Engineer: The target is a HicB family protein from Bacillota, with this sequence: MISSLMEYNGYHAKVEFDQEDQIFIGLVLGINDSLNFHGESVKELTQSMHDCIDNYFDYCKKIGKEPERDFHKA

The starting design is a 71-residue minibinder: NPIEARRRMRRRRFKRNLRRFLEKVASYLPPGVEISDELIERLADRMFDQDAGYFVFPLDEVIRQIREIMR

Co-folded model of the target and the binder:
Amino acid sequence: MISSLMEYNGYHAKVEFDQEDQIFIGLVLGINDSLNFHGESVKELTQSMHDCIDNYFDYCKKIGKEPERDFHKA
Amino acid sequence: NPIEARRRMRRRRFKRNLRRFLEKVASYLPPGVEISDELIERLADRMFDQDAGYFVFPLDEVIRQIREIMR
């Protein structure tokens, strides 16, 4: 099976199709914090990924946390 | 009501993703924590308030919420 990977702002995400909800679901890889996004189309999914990661950065800034990065990349 | 149906679906997905996350990070959770339907529901009551197309579970924040539930 070929996994679909998306990339934004240095993050990579795995994409799957959710049979129960009939939508695409994405999960950012390589970090402990959980960043999940979804959409009914590739276009909507892409926008949701960008919004998710932007929201994560805003959250981190507000609380003084350094955003996590992929632990497996050098 | 289609709006309410979509919210129910989103909340169900929130809880499913939260459970998977907790199972993934189980070693970081406080001692004695059981990942149960009750815990997931209580966390959702505290954390689910998003209409966005995404869910963000920061590990430190989730642990803080669990500790508050256990108090």

Where does it sit on the target?

Analyst: All structures and binding outcomes here are computed predictions, not assay measurements. The binder's strand, residues 54 to 57, pairs with the target strand running from Ser34 to His38, and some of its side chains reach the target helix carrying Cys52 and Asn55. The binder's first helix lies across the target's sheet, from an acidic patch at Asp18, Glu20 and Asp21 to the loop at Ile31.

Engineer: Take binder tyrosine 54 to tryptophan with valine 56 to glutamine. Tyr54 rests against target Phe37, Asp51, Cys52 and Asn55, and Val56 against target Leu35. Does this step cost any binding?

Analyst: Yes, much of the predicted binding is lost, so the start remains the reference, our best design so far. Trp54 keeps the same partners, while Gln56 hydrogen-bonds to target Asn55 and the Cys52 backbone. Burying a polar amide may be costly, or the larger ring may fit poorly.

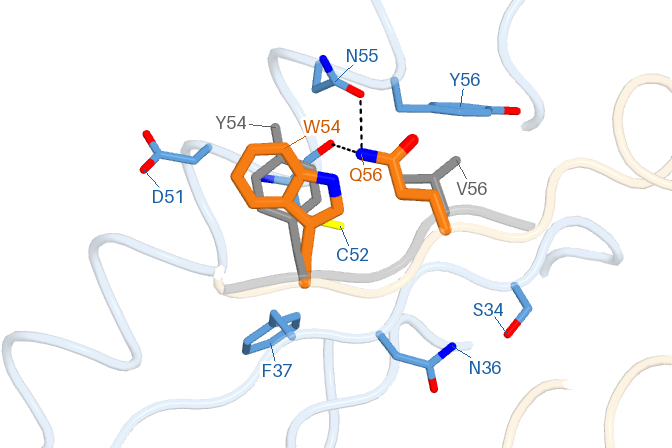
Tyrosine 54 to tryptophan and valine 56 to glutamine near target Phe37, Cys52 and Asn55, with old side chains gray, new ones orange and target residues blue. In every panel, a dashed line is a polar contact in that particular model; the text follows the consensus of the predictions, so the two can differ.

Engineer: In the first helix, Asn17 contacts target Asn36, and Tyr28 grazes target Asn32. Does asparagine 17 to glycine with tyrosine 28 to leucine tend to improve or spoil binding?

Analyst: It seems to do neither in the predictions, and the reference stays. Gly17 has no lasting contact, and Leu28 still only brushes target Asn32. Neither original side chain appears to contribute much.

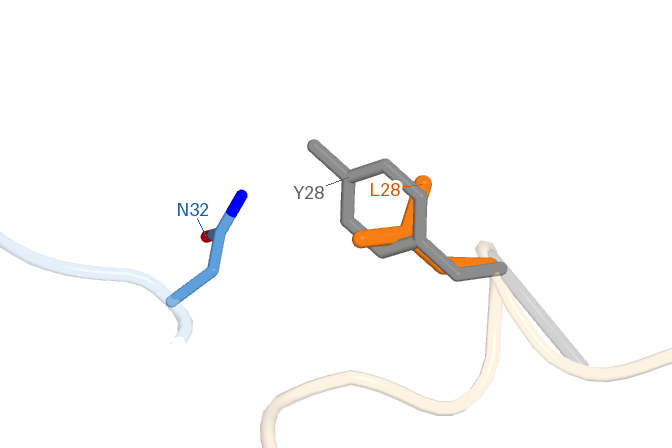
Tyrosine 28 to leucine beside target Asn32.

Engineer: Phe21, on the same helix, lies against target Ser34. Does phenylalanine 21 to serine bring stronger binding than the reference?

Analyst: No, predicted binding weakens sharply. Ser21 hydrogen-bonds to target Ser34, but the binder's backbone loses a hydrogen bond each to target Asn36 and His38. The ring probably covers and steadies the paired strands as a small hydroxyl cannot.

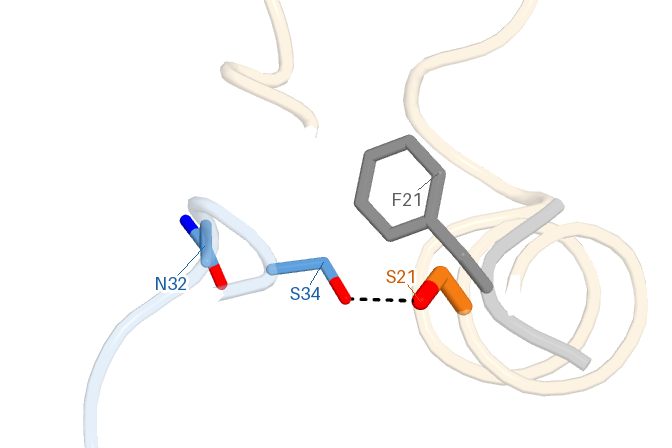
Phenylalanine 21 to serine near target Asn32 and Ser34.

Engineer: Phe57, on the binder's strand, also lies against target Ser34 and pairs with its backbone. Is there a cost to phenylalanine 21 to asparagine with phenylalanine 57 to tyrosine?

Analyst: Yes, a large predicted loss. Asn21 hardly reaches target Ser34, and Tyr57 keeps the backbone bond but loses the packing. That fits a need for nonpolar cover here, though the tyrosine's own effect cannot be separated.

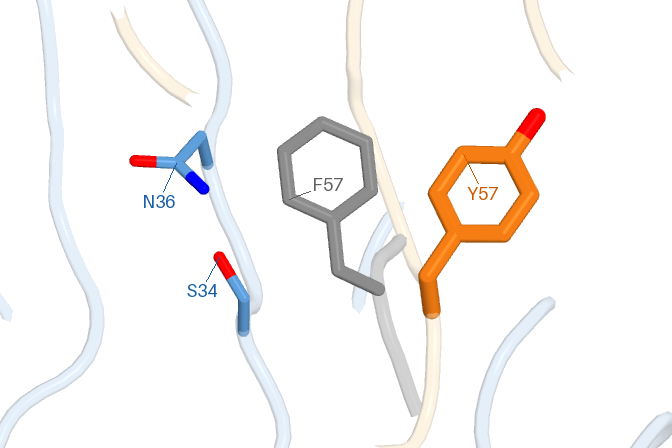
Phenylalanine 57 to tyrosine near target Ser34 and Asn36.

Engineer: Arg12, in the first helix, forms salt bridges with target Glu20 and Asp21. Tell me whether arginine 12 to proline improves or spoils binding.

Analyst: It tends to spoil predicted binding. Pro12 makes no steady target contact, and binder Arg13 slips off target Ile23. Both the lost charge and proline's tendency to disrupt helices could be responsible.

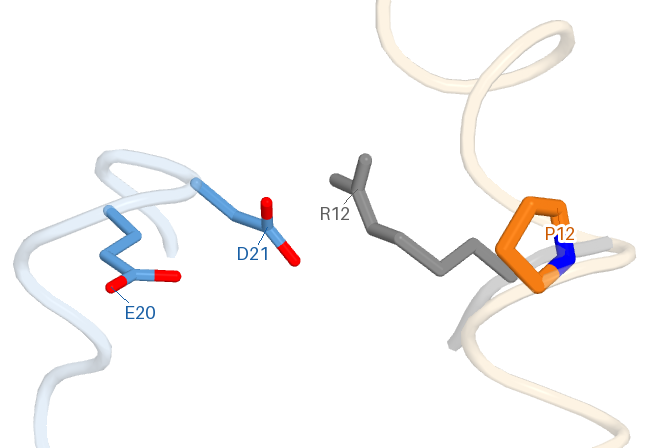
Arginine 12 to proline near target Glu20 and Asp21.

Engineer: Further along that helix, Lys24 hydrogen-bonds to the backbone of target Ile31. Does lysine 24 to arginine give stronger binding?

Analyst: Yes, stronger binding is predicted, and this becomes the reference. Arg24 bonds to the backbones of both target Ile31 and Asn32. Its broad guanidinium group offers several hydrogen-bond donors, which likely lets it span more of the loop than lysine's single amine.

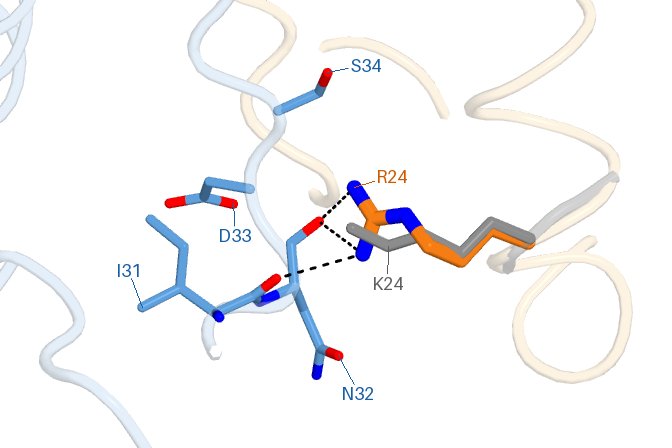
Lysine 24 to arginine beside target Ile31 and Asn32.

Engineer: Pro58, in the loop after the binder's strand, leans on target Tyr59. Does proline 58 to arginine cost us anything?

Analyst: No cost; modelled binding holds, and the reference keeps proline. Arg58 adds a salt bridge to target Asp33 and contacts with target Cys60 and Ile63. The extra contacts bring no evident gain, perhaps because immobilizing a flexible side chain offsets them.

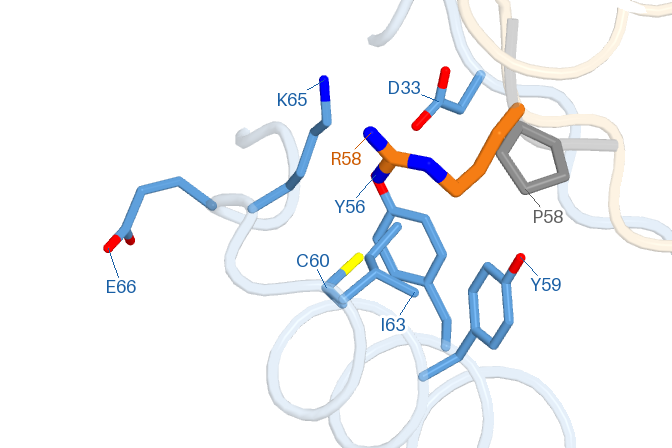
Proline 58 to arginine among target Asp33, Tyr59, Cys60 and Ile63.

Engineer: In this reference, Val56 only skims target Ser34, Leu35, Cys52, Asn55 and Tyr56, while Pro58 still meets target Tyr59. Does valine 56 to alanine with proline 58 to phenylalanine help or harm?

Analyst: It harms predicted binding greatly. Phe58 reaches target Asp33, Tyr56 and Tyr59, but Ala56 loses even the light contact with target Cys52 and Tyr56. An underfilled space at binder position 56 is plausible, although the new ring could also be at fault.

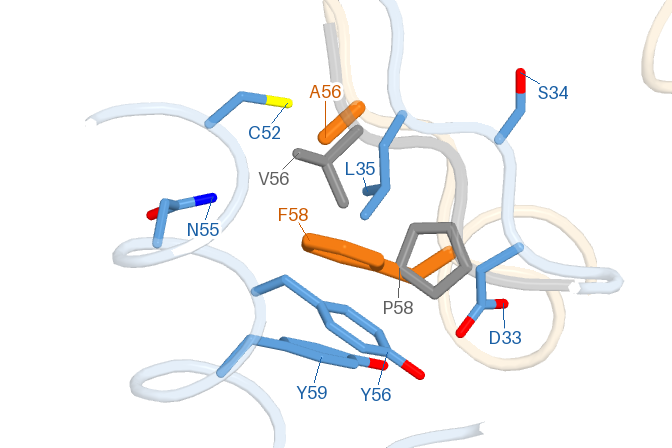
Valine 56 to alanine and proline 58 to phenylalanine near target Leu35, Tyr56 and Tyr59.

Engineer: Tyr54 sits between target Phe37 and the target helix, and Phe55 covers target Asn36 and His38. Does tyrosine 54 to methionine with phenylalanine 55 to alanine strengthen binding?

Analyst: No, computed binding is far weaker. Met54 retains target Phe37, Asp51 and Cys52 but misses Asn55. Ala55 keeps its backbone bonds to target Asn36 without the side-chain packing. Two rings disappear together, so this step alone cannot show which matters.

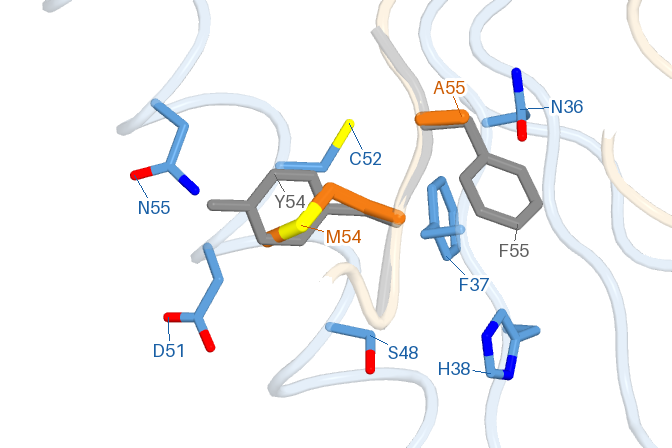
Tyrosine 54 to methionine and phenylalanine 55 to alanine near target Asn36, Phe37, His38 and Asn55.

Engineer: Back at the loop contact with target Tyr59, do we lose anything with proline 58 to valine?

Analyst: No, predicted binding holds level, and the reference is unchanged. Val58 touches target Asp33, Tyr56, Tyr59 and Lys65. As with arginine, more neighbors bring no advantage, suggesting a tolerant position.

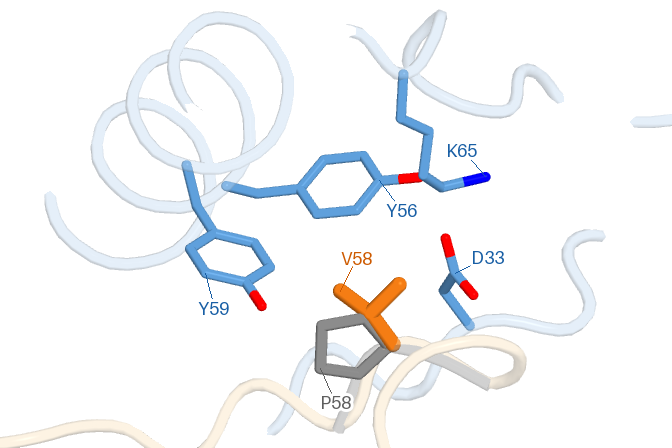
Proline 58 to valine among target Asp33, Tyr56, Tyr59 and Lys65.

Engineer: Tyrosine 54 to leucine, on its own, replaces the ring against target Phe37, Asp51, Cys52 and Asn55. Does that tend to improve or spoil binding?

Analyst: It spoils predicted binding badly. Leu54 holds no steady contact with the target. Hydrophobicity alone seems insufficient, and the site probably favors tyrosine's reach and flat shape.

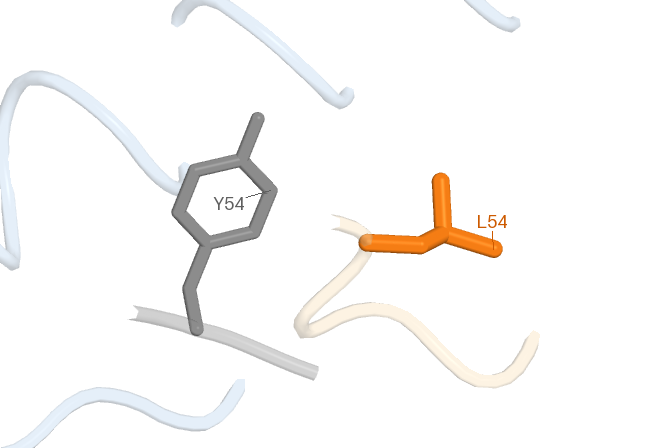
Tyrosine 54 to leucine, with the old binder laid onto the new pose and no target residue close enough to draw.

Engineer: Arg13, in the first helix, forms a salt bridge with target Asp21 and lies against target Ile23 and His38. Does arginine 13 to lysine bind more strongly than the reference?

Analyst: No, binding is expected to weaken. Lys13 pairs with target Asp18 and Asp21 and touches Ile25, but leaves Ile23 and His38. Binder Arg12 also loses its bridge to target Glu20. Packing toward target His38 may matter more here than charge.

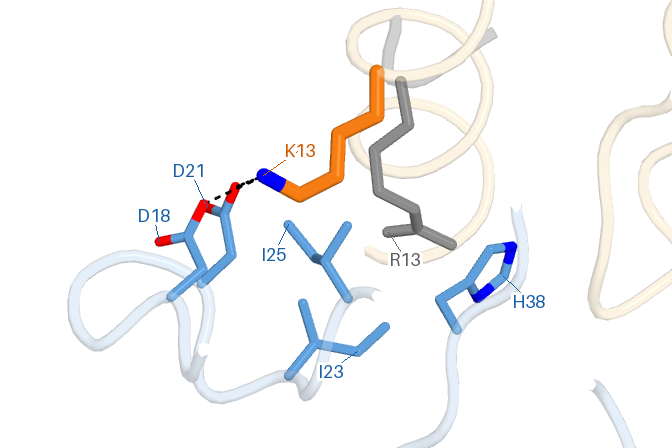
Arginine 13 to lysine near target Asp18, Asp21, Ile25 and His38.

Engineer: Returning to the ring between target Phe37 and the target helix, does tyrosine 54 to isoleucine cost binding?

Analyst: Yes, predicted binding is lost, though less than with leucine. Ile54 touches target Phe37, Cys52 and Asn55 but not Asp51. A short, branched side chain probably replaces only part of the ring's surface.

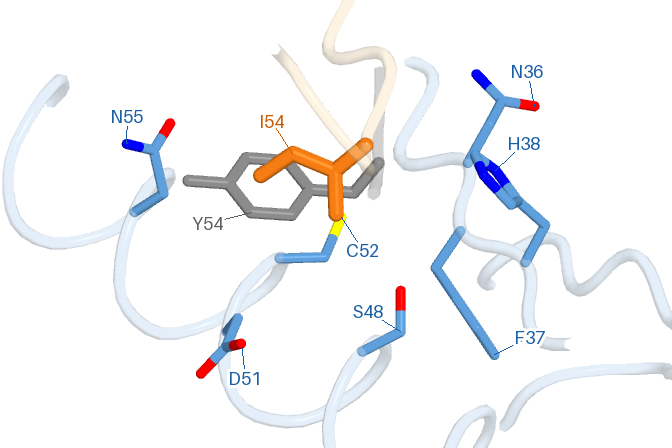
Tyrosine 54 to isoleucine near target Phe37, Asp51, Cys52 and Asn55.

Engineer: Consider arginine 24 to glutamine with tyrosine 54 to tryptophan. Arg24 holds the backbone of target Ile31 and Asn32, and Tyr54 has its usual partners around target Phe37. Is binding improved or spoiled?

Analyst: It is heavily spoiled in the predictions. Gln24 lets go of the target loop, which likely contributes. Trp54 keeps tyrosine's partners and has now appeared in two much poorer variants, but each time with another mutation, so its share is uncertain.

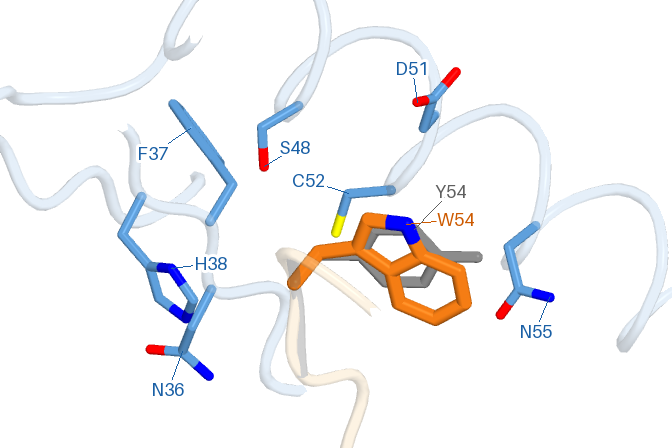
Tyrosine 54 to tryptophan near target Phe37, Asp51, Cys52 and Asn55.

Engineer: Phe55 covers target Asn36 and His38, while Val56 only skims target Leu35 and its surroundings. Does phenylalanine 55 to alanine with valine 56 to isoleucine bring stronger binding?

Analyst: Yes, modelled binding strengthens, and both mutations join Arg24 in the reference. Ile56 settles against target Leu35, Asn55 and Tyr56. Ala55 preserves the backbone bonds to target Asn36, and binder Asn17 gains a hydrogen bond to that residue. Isoleucine may fill the space better, and alanine may make room for Asn17, but neither effect is isolated. The earlier loss with Met54 and Ala55 now seems more likely to stem from the methionine.

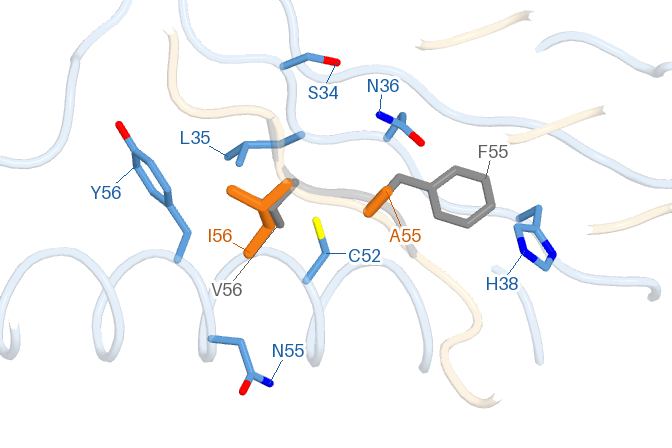
Phenylalanine 55 to alanine and valine 56 to isoleucine near target Leu35, Asn36, Asn55 and Tyr56.

Engineer: Arg13 now bridges to target Asp21 and rests on target Ile23, Ile25 and His38. Does arginine 13 to leucine cost us anything?

Analyst: No, it gains predicted binding and is carried into the reference. Leu13 gives up the salt bridge but stays on target Ile25 and His38. Binder Met9 now reaches target Ile23, and binder Arg10 reaches target His38. Together with the lysine result, this suggests that the patch rewards nonpolar packing over positive charge.

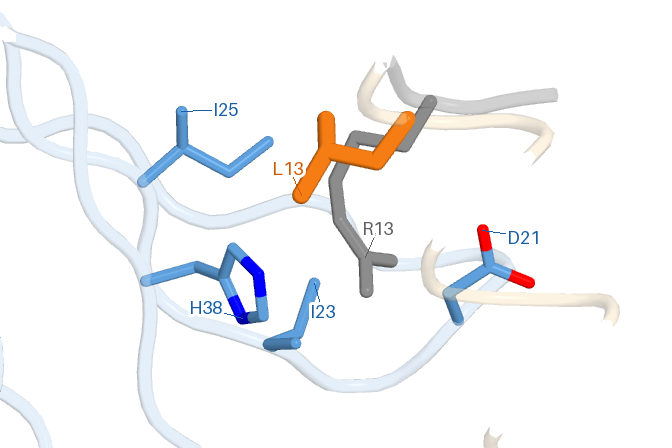
Arginine 13 to leucine near target Asp21, Ile23, Ile25 and His38.

Engineer: Ile56 sits against target Leu35, Asn55 and Tyr56. Does isoleucine 56 to serine tend to help or hurt?

Analyst: It tends to hurt computed binding, so isoleucine stays. Ser56 makes only glancing contacts, and binder Tyr54 loses a hydrogen bond to target Asn55. This single mutation supports a need for nonpolar bulk, consistent with the glutamine and alanine variants.

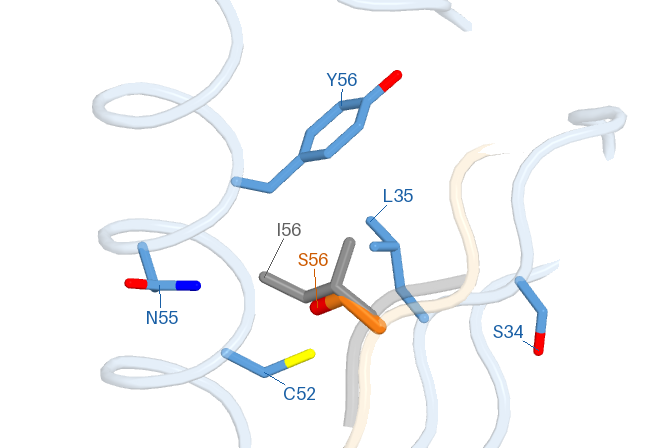
Isoleucine 56 to serine near target Leu35, Asn55 and Tyr56.

Engineer: Met9, in the first helix, touches target Asp21 and Ile23. Does methionine 9 to arginine produce stronger binding?

Analyst: No, predicted binding about matches the reference, which keeps methionine. Arg9 forms a salt bridge with target Glu40 and a hydrogen bond to the backbone of target Asp21, but leaves Ile23. The polar gains may simply balance the lost packing.

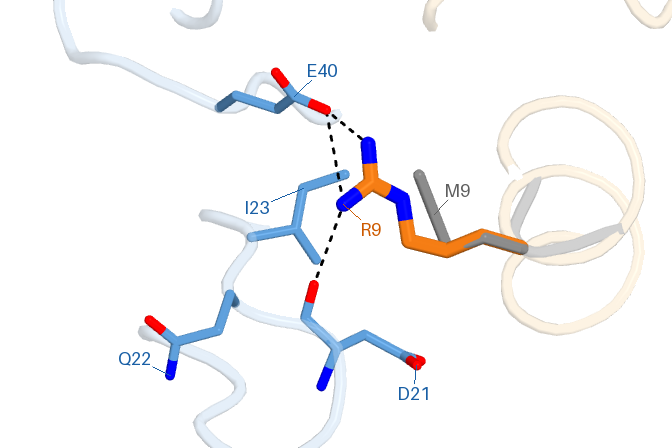
Methionine 9 to arginine near target Asp21, Ile23 and Glu40.

Engineer: Which design ranks best overall?

Analyst: The one carrying Leu13, Arg24, Ala55 and Ile56. Its predicted binding is far better than the start's, and its interface is modelled with confidence. Its sequence is: NPIEARRRMRRRLFKRNLRRFLERVASYLPPGVEISDELIERLADRMFDQDAGYAIFPLDEVIRQIREIMR

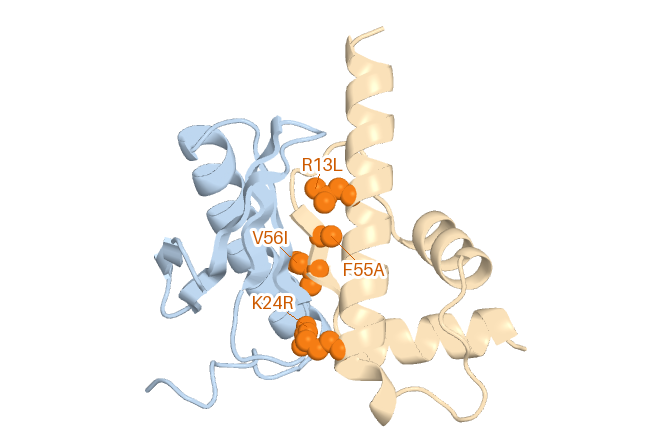
The final complex, with the target pale blue, the binder pale orange and side chains that differ from the start as orange spheres.

Engineer: What does this target want from a binder?

Analyst: The predictions favor a strand paired with the backbone of target Ser34 to His38, presenting tyrosine at binder position 54 and a substantial nonpolar side chain, such as isoleucine, at 56. Between them, alanine can suffice at 55. On the binder's first helix, they favor leucine at 13 against target Ile25 and His38, phenylalanine at 21 over target Ser34, and arginine at 24 for the backbone of target Ile31 and Asn32. Binder Arg12 stays facing the acidic patch.

They disfavor proline at binder position 12, lysine at 13, small polar residues at 21 or 56, and aliphatic replacements for Tyr54. Binder positions 9, 17, 28 and 58 appear more forgiving, and an added salt bridge at 9 or 58 brings no predicted gain.